Target, a DUF6597 domain-containing protein from unclassified Paenibacillus: MKHEDHAIRPRMGLLNLDEGDKRYCLTRYAPSEALSSLVKHFWIVSWDLTGHDPYPQHVVPNPCVNLVVERGNTFFFGPSGQKFSYLVREKRCVFGVKFKPGGFYLFIRTPVSTLYGNPLGVSGVLDVDAPQLEERLLGDGSDADKVSYMDQLLCKHLPPL
Starting design, an antibody Fv with a heavy (H:) and a light (L:) variable domain: VH: EVQLLESGPELVRLGASVKVSCKASGYGSDLDILYWVKQSHGKSLEWIGYILLEVDYISYNQKFKGKATLTVDKSSSTAFMHLNSLTSEDSAVYYCARHIIDEITDEETIYWGQGTSVTVSS VL: DIVMTQAAPSVPVTPGESVSISCRSSKSLVRYGGNNNLYWFLQRPGQSPQLLIYRASNRASGVPDRFSGSGSGTAFTLRISKVEAEDVGVYYCMQDTGRNVTFGGGTKLDVK

Computed backbone of the complex, before any changes:
């Protein structure tokens, strides 16, 4: 049975912008059945600091491959053993795909160790380039439409069943 | 040491089914892909399908979709290929092959089973 | 499907000589980091195939250094220097994109 999560209430992120010291909203969305063995979830982070000072956000190391779609900085990132600080500023949106362990290999057919410290561009893995993904996923569309678009794009690149 | 052991030769009738097994000597923690390959007498090799064991993803050569069904029993380290509706064109040697990729060194190894001869008689 | 072509179905050779076996693909096999998903196997008479070369140019463990692979994109070569009598058999190239796995037709090395 598919678990209900906060992904089916896409406007919750916007409602959280005004809560106390929280200046961002993170939502997670389940993949389609076709991707369920390979993708843990999609995630969307947004914030609006218009009129507020920037602040650093400490980011915990991620043991999985993630596709991170951020304007001017769109890559597949390999597992990371290092913390880093991300400066949360202005009004931004970031779209991500978290892969399960072993799941990303089906898309590249090359050892994933090549991503350690060497983020991989999206062109050549998917039939789109970074600006196309950024335009489609970081614009004004609904979260459901963005997730559906990315889910379908990934499914096009699966080995046939 | 034997890495992959396939089941023995099969003589089967037209229209029947056969199930070939492939037992591995154990699992590693590395990336592990199990292939099935057909070789008709005196001919080249032809891919049937594979199982990516870490995530249980199965992919078929579309030529064999509906003809072959691949499964795995991880508790016994045994993979199976079921062939249905056998015809004379299915007479061949069938191999399993285990492709292991060391995720640290990027070294690759492919072990092959000894082959299972399937003969379809009229 | 990506078609793998080995134009020479057989090559006679005398022990001690060197030989090259060619393989061509109908599409580029170049992947990330310049890797090519191209594999070479030897099938000796009455035996299962054996991996010789992975990702176009990497010699598999236990394979003698007289075997080497080269090439990129659509054209690949397996070279055997100082051929030995036990090198007799059929040599296959294979590509694996994950969506499609195909073998060449094979090249028989007939060691005299």

Residues are counted straight along each chain, so these are not standard antibody numbers. Every structure and every change in binding described here was computed, and none of it has been tested at the bench.

The site on the target is mostly nonpolar. Tyr105, Leu106 and Ile108 sit in helices, Leu38, Pro111, Leu120 and Val125 in loops, and the chain ends in a greasy tail, Leu158-Pro159-Pro160-Leu161. The main charge in the middle is target Arg109. In the starting model, the heavy chain covers Tyr105, Leu106 and the tail, while the light chain reaches Ile108, Arg109 and the Leu120 to Val125 loop.

## Step 1: H:L31F, L:R31A and L:Y32F

These three edits, one in CDR-H1 and two in CDR-L1, were made together, and the result is predicted to bind more weakly. The starting design stayed the best design so far. H:Leu31 had packed on target Tyr105, but H:Phe31 moved to Gly102 and Val112. L:Arg31 lost its hydrogen bond to the backbone of Ile108. L:Phe32 kept the packing of L:Tyr32 but not its hydrogen bond to the backbone of Gly124, probably because phenylalanine has no hydroxyl. The separate costs can't be told apart.

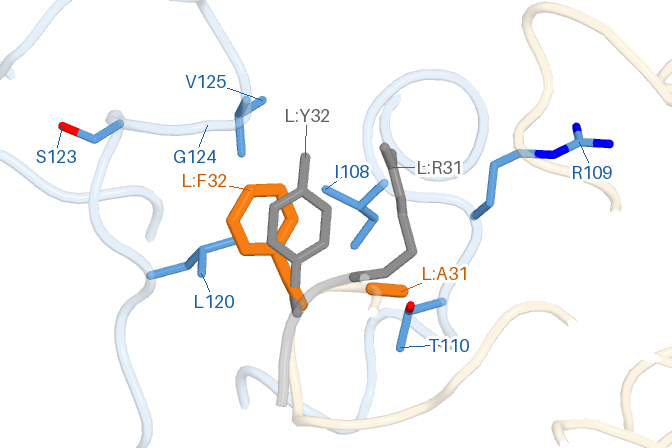
Close-up of L:Y32F and L:R31A with target residues including Ile108, Leu120, Gly124 and Val125; the old side chains are gray, the new ones orange and the target's residues blue. The close-ups each come from a single predicted structure, whose polar contacts are dashed; a bond that most other predictions lack is treated as absent in the text.

## Step 2: L:Y32P

This single CDR-L1 edit is predicted to bind more tightly than the starting design, so L:Pro32 was carried forward. The proline still packed on target Ile108, Leu120 and Val125, though the tyrosine's hydrogen bond to Gly124 was gone. Nearby, L:Asn35 gained a hydrogen bond to Thr110. Contacts alone don't settle why this came out ahead; proline's stiffness may help hold the loop in shape.

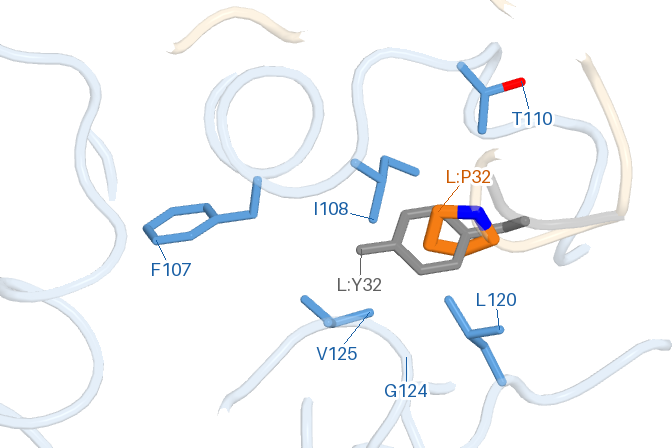
Close-up of L:Y32P with target residues including Ile108, Thr110, Leu120 and Val125.

## Step 3: H:Y57N, L:R31P and L:G98D

With edits in CDR-H2, CDR-L1 and CDR-L3, this version is predicted to bind far more weakly, and the best design so far was kept. H:Tyr57 had packed on target Leu38, Leu106, Leu158, Pro159 and Leu161, with a hydrogen bond to the backbone of Pro159. None of the three new side chains could be placed reliably. Asparagine is small and polar, so it is likely a poor stand-in for tyrosine in that greasy pocket, but the other two edits may share the blame.

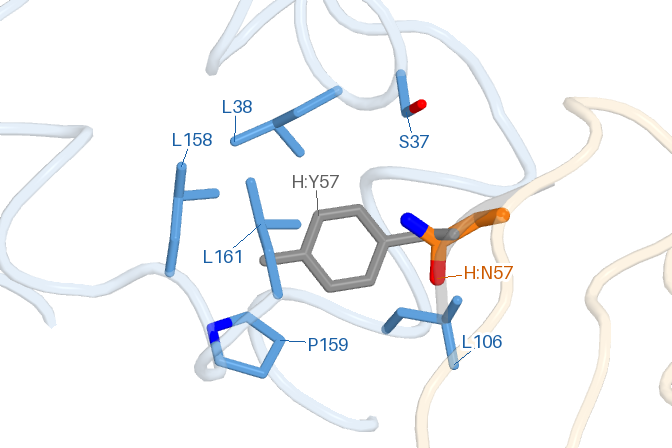
Close-up of H:Y57N with target residues including Leu38, Leu106, Leu158, Pro159 and Leu161.

## Step 4: H:I58V

Tested alone, this CDR-H2 edit is predicted to leave binding about the same, and it was not carried forward. H:Ile58 only grazed target Pro160 and Leu161, and H:Val58 did likewise. Swapping one small nonpolar side chain for another at the rim probably changes little.

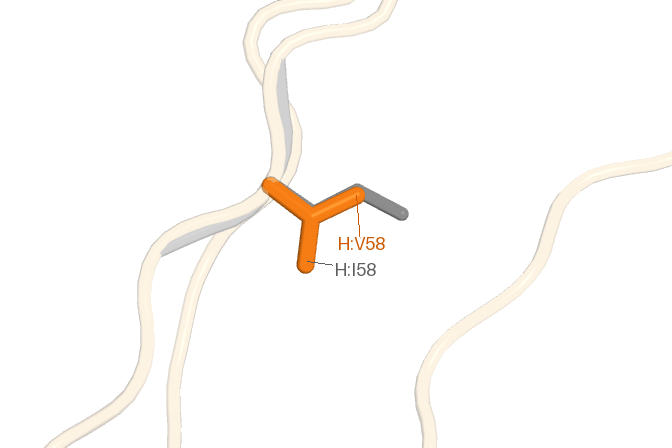
Close-up of H:I58V, with no target residue close enough to be drawn.

## Step 5: H:L52F, H:S59R and L:R99S

Two CDR-H2 edits and one in CDR-L3 gave a version predicted to bind much more weakly, so the best design so far stood. The new heavy-chain side chains actually touched more: H:Phe52 added target Tyr105 and Arg109 to Leu106, and H:Arg59 packed on Pro159 and Pro160 while keeping the hydrogen bond to the backbone of Pro160. But H:Ile33, H:Tyr57 and H:Tyr60 each lost a contact, and L:Ser99 no longer held the backbone of His157 and Leu158 as L:Arg99 had. The larger side chains may have crowded their neighbors.

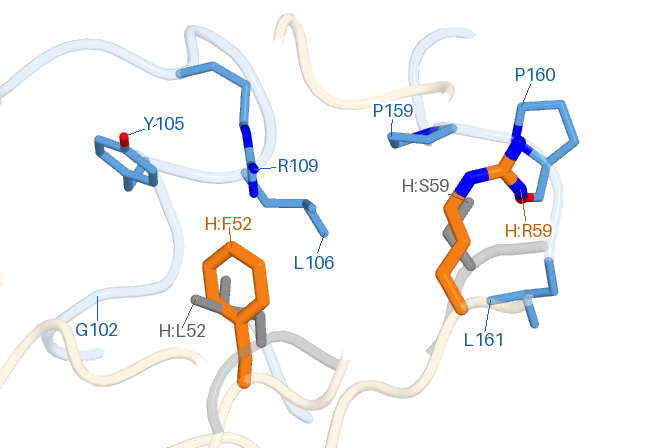
Close-up of H:L52F and H:S59R with target residues including Tyr105, Leu106, Arg109, Pro159 and Pro160.

## Step 6: H:Y50Q, H:L52F and H:Y57K

This trio, all in CDR-H2, is predicted to bind far more weakly. Nothing was carried forward. Before the edits, H:Tyr50 packed on target Arg109, H:Leu52 on Leu106, and H:Tyr57 on Leu38, Leu106 and the tail. Afterward the model had no trustworthy position for any of the three. Placing a charged lysine and a polar glutamine on a largely nonpolar surface is a plausible cause, though the edits weren't separated.

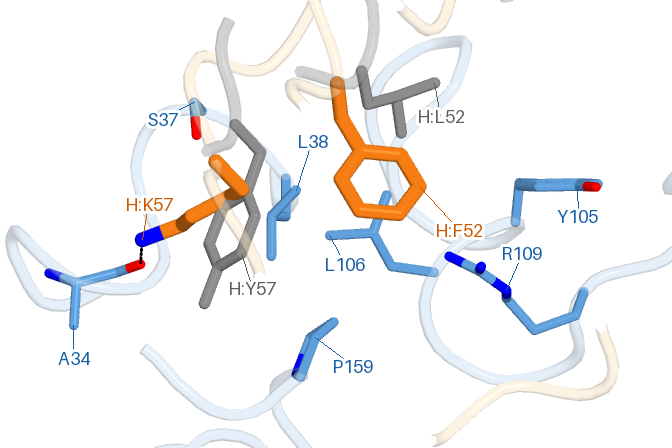
Close-up of H:Y57K and H:L52F with target residues including Leu38, Tyr105, Leu106, Arg109 and Pro159.

## Step 7: H:Y50I, H:Y57W and H:I58V

Again all three edits fell in CDR-H2, and again the prediction is much weaker binding; the best design so far was unchanged. H:Trp57 kept every packing contact of H:Tyr57 but lost the hydrogen bond to the backbone of Pro159. H:Ile50 only brushed target Arg109, where H:Tyr50 had packed, and H:Tyr35 dropped its hydrogen bond to that arginine. H:I58V had been neutral alone, so suspicion falls on positions 50 and 57, perhaps through the lost aromatic ring at one and the lost hydroxyl at the other.

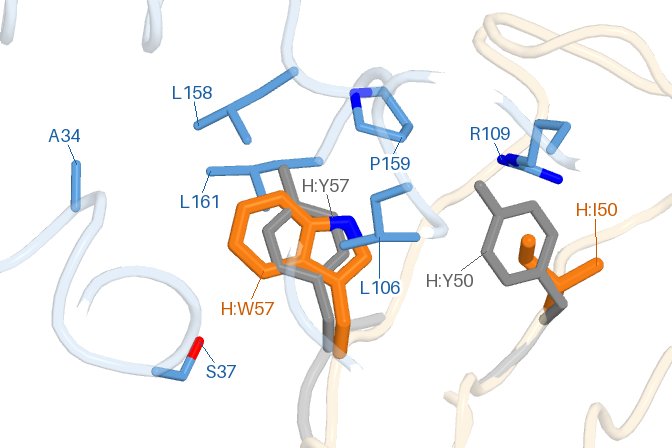
Close-up of H:Y57W and H:Y50I with target residues including Leu106, Arg109, Leu158, Pro159 and Leu161.

## Step 8: H:H99K, H:I104E and L:R99K

Two CDR-H3 edits and one in CDR-L3 together are predicted to bind more tightly, and all three joined L:Pro32 in the best design so far. H:Lys99 formed a hydrogen bond to target Tyr105, which H:His99 had only grazed, though it also sat near the like-charged Arg109. L:Lys99 packed on His157 in place of L:Arg99's hydrogen bonds to the backbone of His157 and Leu158. H:Glu104, like H:Ile104, had no steady contact. H:Glu54 began packing on Pro101. The contacts don't show which edit mattered most.

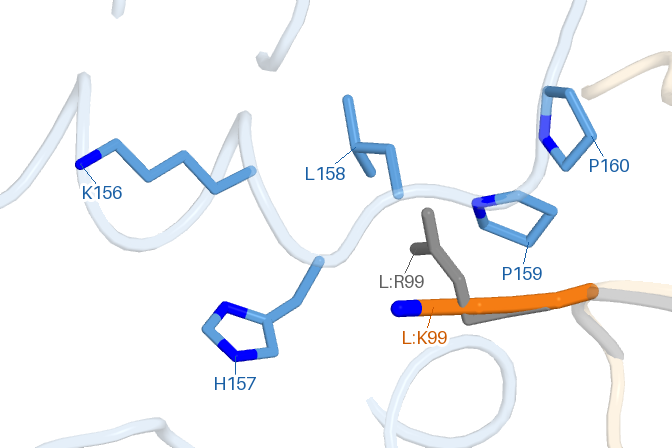
Close-up of L:R99K with target residues Lys156, His157, Leu158, Pro159 and Pro160.

## Step 9: H:Y57R, L:P32W and L:N35L

One CDR-H2 edit and two in CDR-L1 yielded a design predicted to bind far more weakly, and it was dropped. At stake were H:Tyr57's packing and hydrogen bond, L:Pro32's packing on target Ile108, Leu120 and Val125, and L:Asn35's hydrogen bond to Thr110. No replacement settled into a dependable position. A charged arginine probably suits the nonpolar surroundings of position 57 badly, but the light-chain edits could also have contributed.

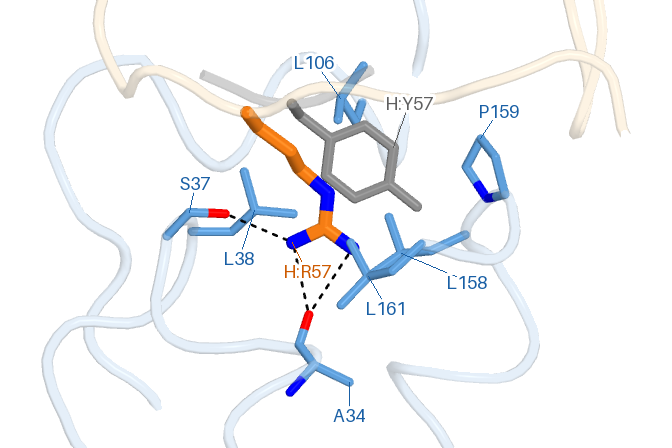
Close-up of H:Y57R with target residues including Leu38, Leu106, Leu158, Pro159 and Leu161.

## Step 10: H:L31E, H:Y50R and H:S59A

These edits, one in CDR-H1 and two in CDR-H2, are predicted to weaken binding greatly, so the best design so far remained. They replaced H:Leu31, packed on target Tyr105; H:Tyr50, packed on Leu106 and Arg109; and H:Ser59, hydrogen-bonded to the backbone of Pro160. The new side chains had no clear placement. H:Arg50 would put a positive charge where the tyrosine met Arg109, so repulsion is a likely part of the loss.

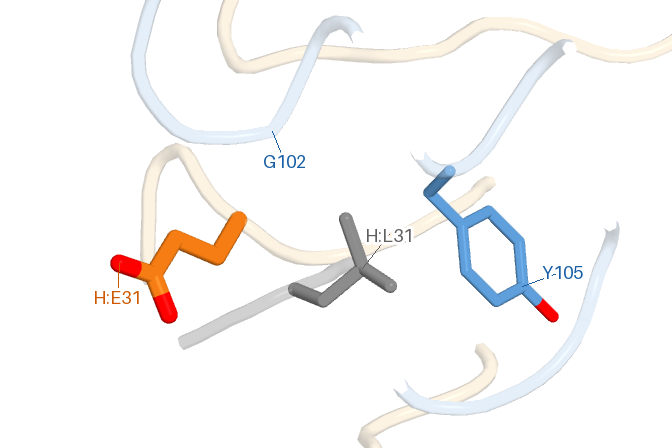
Close-up of H:L31E, laid onto the earlier design's pose, with target residues Gly102 and Tyr105.

## Step 11: H:L31V, H:D106V and L:T97V

Spread over CDR-H1, CDR-H3 and CDR-L3, these edits are predicted to make no real difference, and they were not adopted. H:Val31 still packed on target Tyr105. H:Val106 still packed on Pro111 but gave up H:Asp106's hydrogen bond to Ser113. L:Val97, like the threonine, just grazed Arg109. H:Tyr50 gained a hydrogen bond to Arg109, and H:Ile101 and H:Glu103 packed on Pro111, which may have offset the loss.

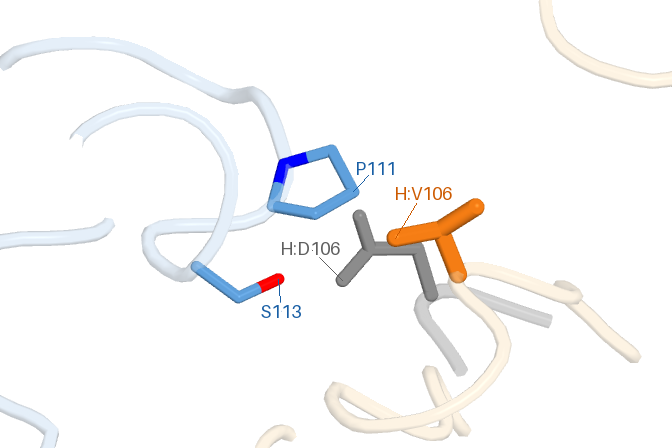
Close-up of H:D106V with target residues Pro111 and Ser113.

## Step 12: H:Y50R, H:Y57R and L:P32T

Two arginines in CDR-H2 and a threonine in CDR-L1 are predicted to make binding far weaker. The best design so far was retained. Both tyrosines had packed on target Leu106, H:Tyr50 also on Arg109 and H:Tyr57 on the tail, while L:Pro32 covered Ile108, Leu120 and Val125. All three replacements were left without a credible pose. Extra positive charge near Arg109 probably hurt, though the share due to L:P32T is unknown.

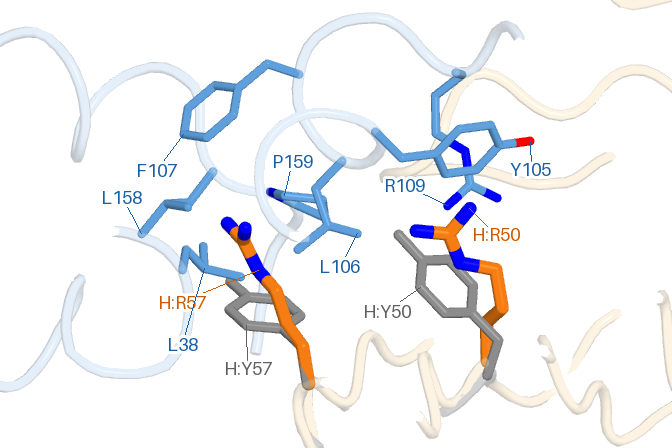
Close-up of H:Y57R and H:Y50R, laid onto the earlier design's pose, with target residues including Leu38, Leu106, Arg109, Leu158 and Pro159.

## Step 13: H:L31K, L:G33H and L:R55W

This mix of CDR-H1, CDR-L1 and CDR-L2 edits is predicted to bind about as well as before, and was not carried forward. H:Lys31 lost H:Leu31's packing on target Tyr105, but H:Leu52 picked up a contact there. L:His33 hydrogen-bonded to Thr114 and packed on Thr114, Leu115 and Leu120, where glycine had barely reached. L:Trp55 packed on Pro111, as L:Arg55 had. Gains and losses may simply have canceled.

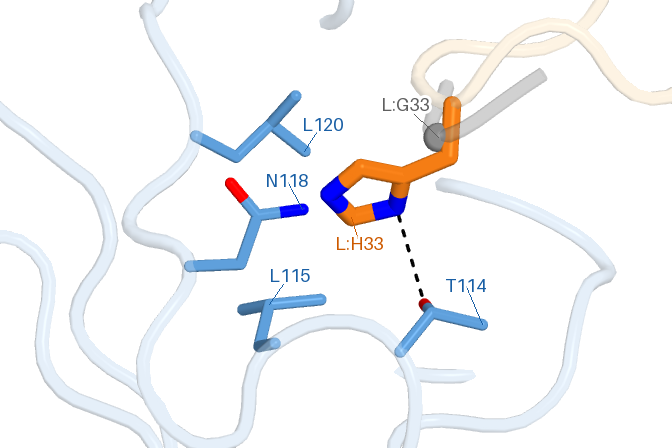
Close-up of L:G33H with target residues Thr114, Leu115, Asn118 and Leu120.

## Step 14: H:Y57W, H:D106H and L:K99W

Edits in CDR-H2, CDR-H3 and CDR-L3 produced a version predicted to bind more weakly, leaving the best design so far in place. H:Trp57 preserved the packing on target Leu38, Leu106 and the tail but again lacked the hydrogen bond to the backbone of Pro159. H:His106 kept the bond to Ser113 and added packing on Thr114, and L:Trp99 stayed on His157. The missing bond at position 57 is the clearest loss, so it may be the reason.

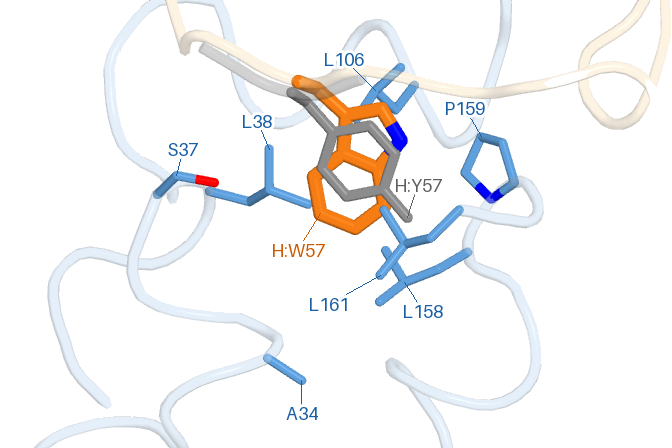
Close-up of H:Y57W with target residues including Leu38, Leu106, Leu158, Pro159 and Leu161.

## Step 15: H:I33F

On its own, this CDR-H1 edit is predicted to bind about equally well, so H:Ile33 stayed. The larger H:Phe33 packed on target Leu106 as well as Tyr105, and H:Tyr50 gained a hydrogen bond to Arg109. Against that, H:Lys99 lost its hydrogen bond to Tyr105. The extra nonpolar contact was probably offset by that loss.

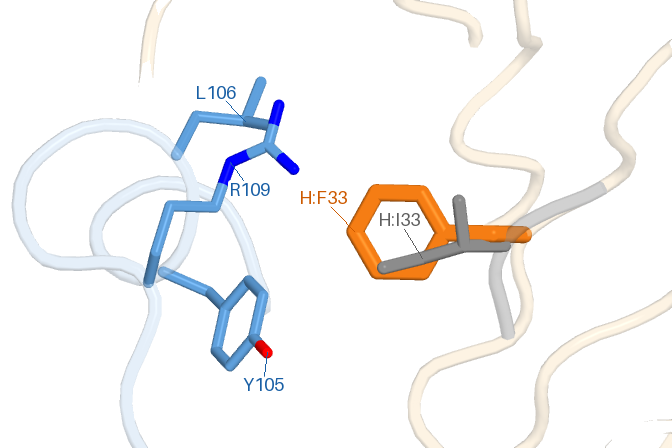
Close-up of H:I33F with target residues Tyr105, Leu106 and Arg109.

## Step 16: H:Y35V, H:Y57S and H:S59I

One CDR-H1 edit and two in CDR-H2 are predicted to weaken binding severely, and none was kept. H:Ser57 merely skimmed target Ser37, Leu38 and Leu106, losing the tail altogether. H:Ile59 packed on Pro159 but gave up H:Ser59's hydrogen bond to the backbone of Pro160, and H:Tyr60 and H:Gln62 let go of the tail too. H:Tyr35 had hardly touched Arg109. Serine is probably too small to fill the space tyrosine left, though H:S59I may add to the damage.

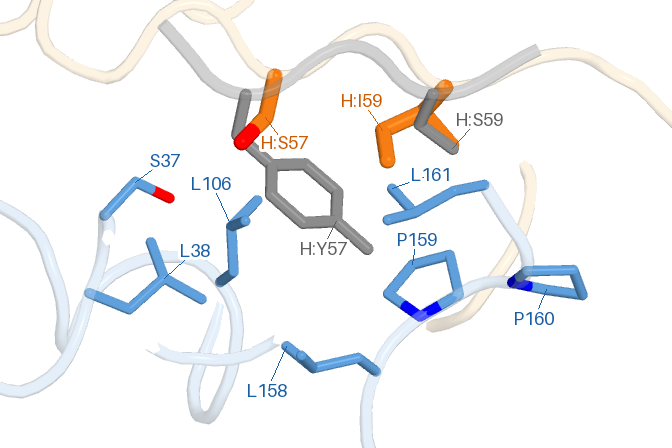
Close-up of H:Y57S and H:S59I with target residues including Leu38, Leu106, Leu158, Pro159, Pro160 and Leu161.

## Step 17: L:N35I

This lone CDR-L1 edit is predicted to leave binding essentially level, and L:Asn35 was retained. The asparagine's hydrogen bond to target Thr110 gave way to packing by L:Ile35 on Thr110 and Thr114, while H:Glu54 lost its contact with Pro101. Nonpolar contact seems able to stand in for the polar one here.

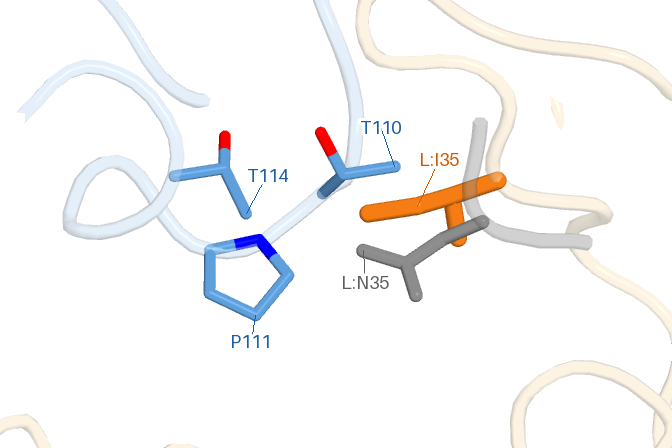
Close-up of L:N35I with target residues Thr110, Pro111 and Thr114.

## The design that came out on top

The overall best was the version from step 8, carrying L:Y32P, H:H99K, H:I104E and L:R99K. It is predicted to bind far more tightly than the starting design, with moderate confidence in the modeled interface.

Final design, heavy and light variable domains: VH: EVQLLESGPELVRLGASVKVSCKASGYGSDLDILYWVKQSHGKSLEWIGYILLEVDYISYNQKFKGKATLTVDKSSSTAFMHLNSLTSEDSAVYYCARKIIDEETDEETIYWGQGTSVTVSS VL: DIVMTQAAPSVPVTPGESVSISCRSSKSLVRPGGNNNLYWFLQRPGQSPQLLIYRASNRASGVPDRFSGSGSGTAFTLRISKVEAEDVGVYYCMQDTGKNVTFGGGTKLDVK

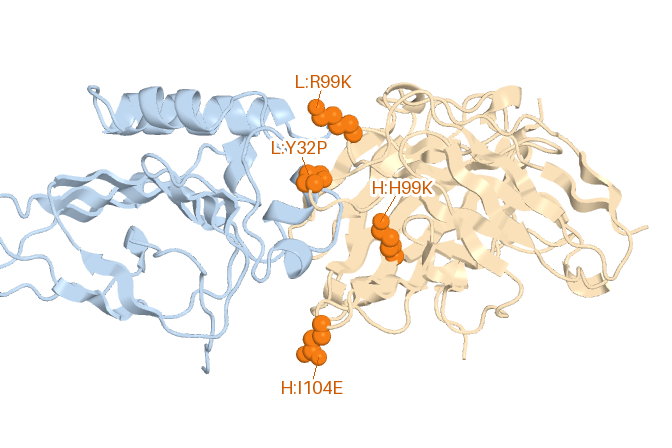
The whole final complex, with the target pale blue, the binder pale orange and the side chains that differ from the start shown as orange spheres.

## What this target wants from a binder

The predictions favor a tyrosine at H:57 above all. It joins target Leu38 and Leu106 to the tail and bonds to the backbone of Pro159. Every design that replaced it was predicted to be weaker, whether the newcomer was small, charged or tryptophan, although other edits were always present.

H:Tyr50, against Leu106 and Arg109, looks similar: glutamine, isoleucine and arginine all appeared in much weaker designs, again never alone. Extra positive charge there is best avoided. Keeping H:Leu52 and the small, polar H:Ser59 is also the safer choice, since no design that changed either held its ground.

On the light chain, proline at L:32 is the best-supported edit, having been tested alone; phenylalanine, tryptophan and threonine appeared only in weaker combinations. Lysine at H:99 and L:99 and glutamate at H:104 are favored as a set, with their individual worth unknown.

Other positions look more forgiving. H:Ile33, H:Ile58 and L:Asn35 each tolerated a nonpolar replacement tested alone. H:31 accepted valine or lysine within neutral combinations, while phenylalanine and glutamate occurred in weaker ones. Overall, the predictions favor leaving the CDR-H2 core alone and exploring around it.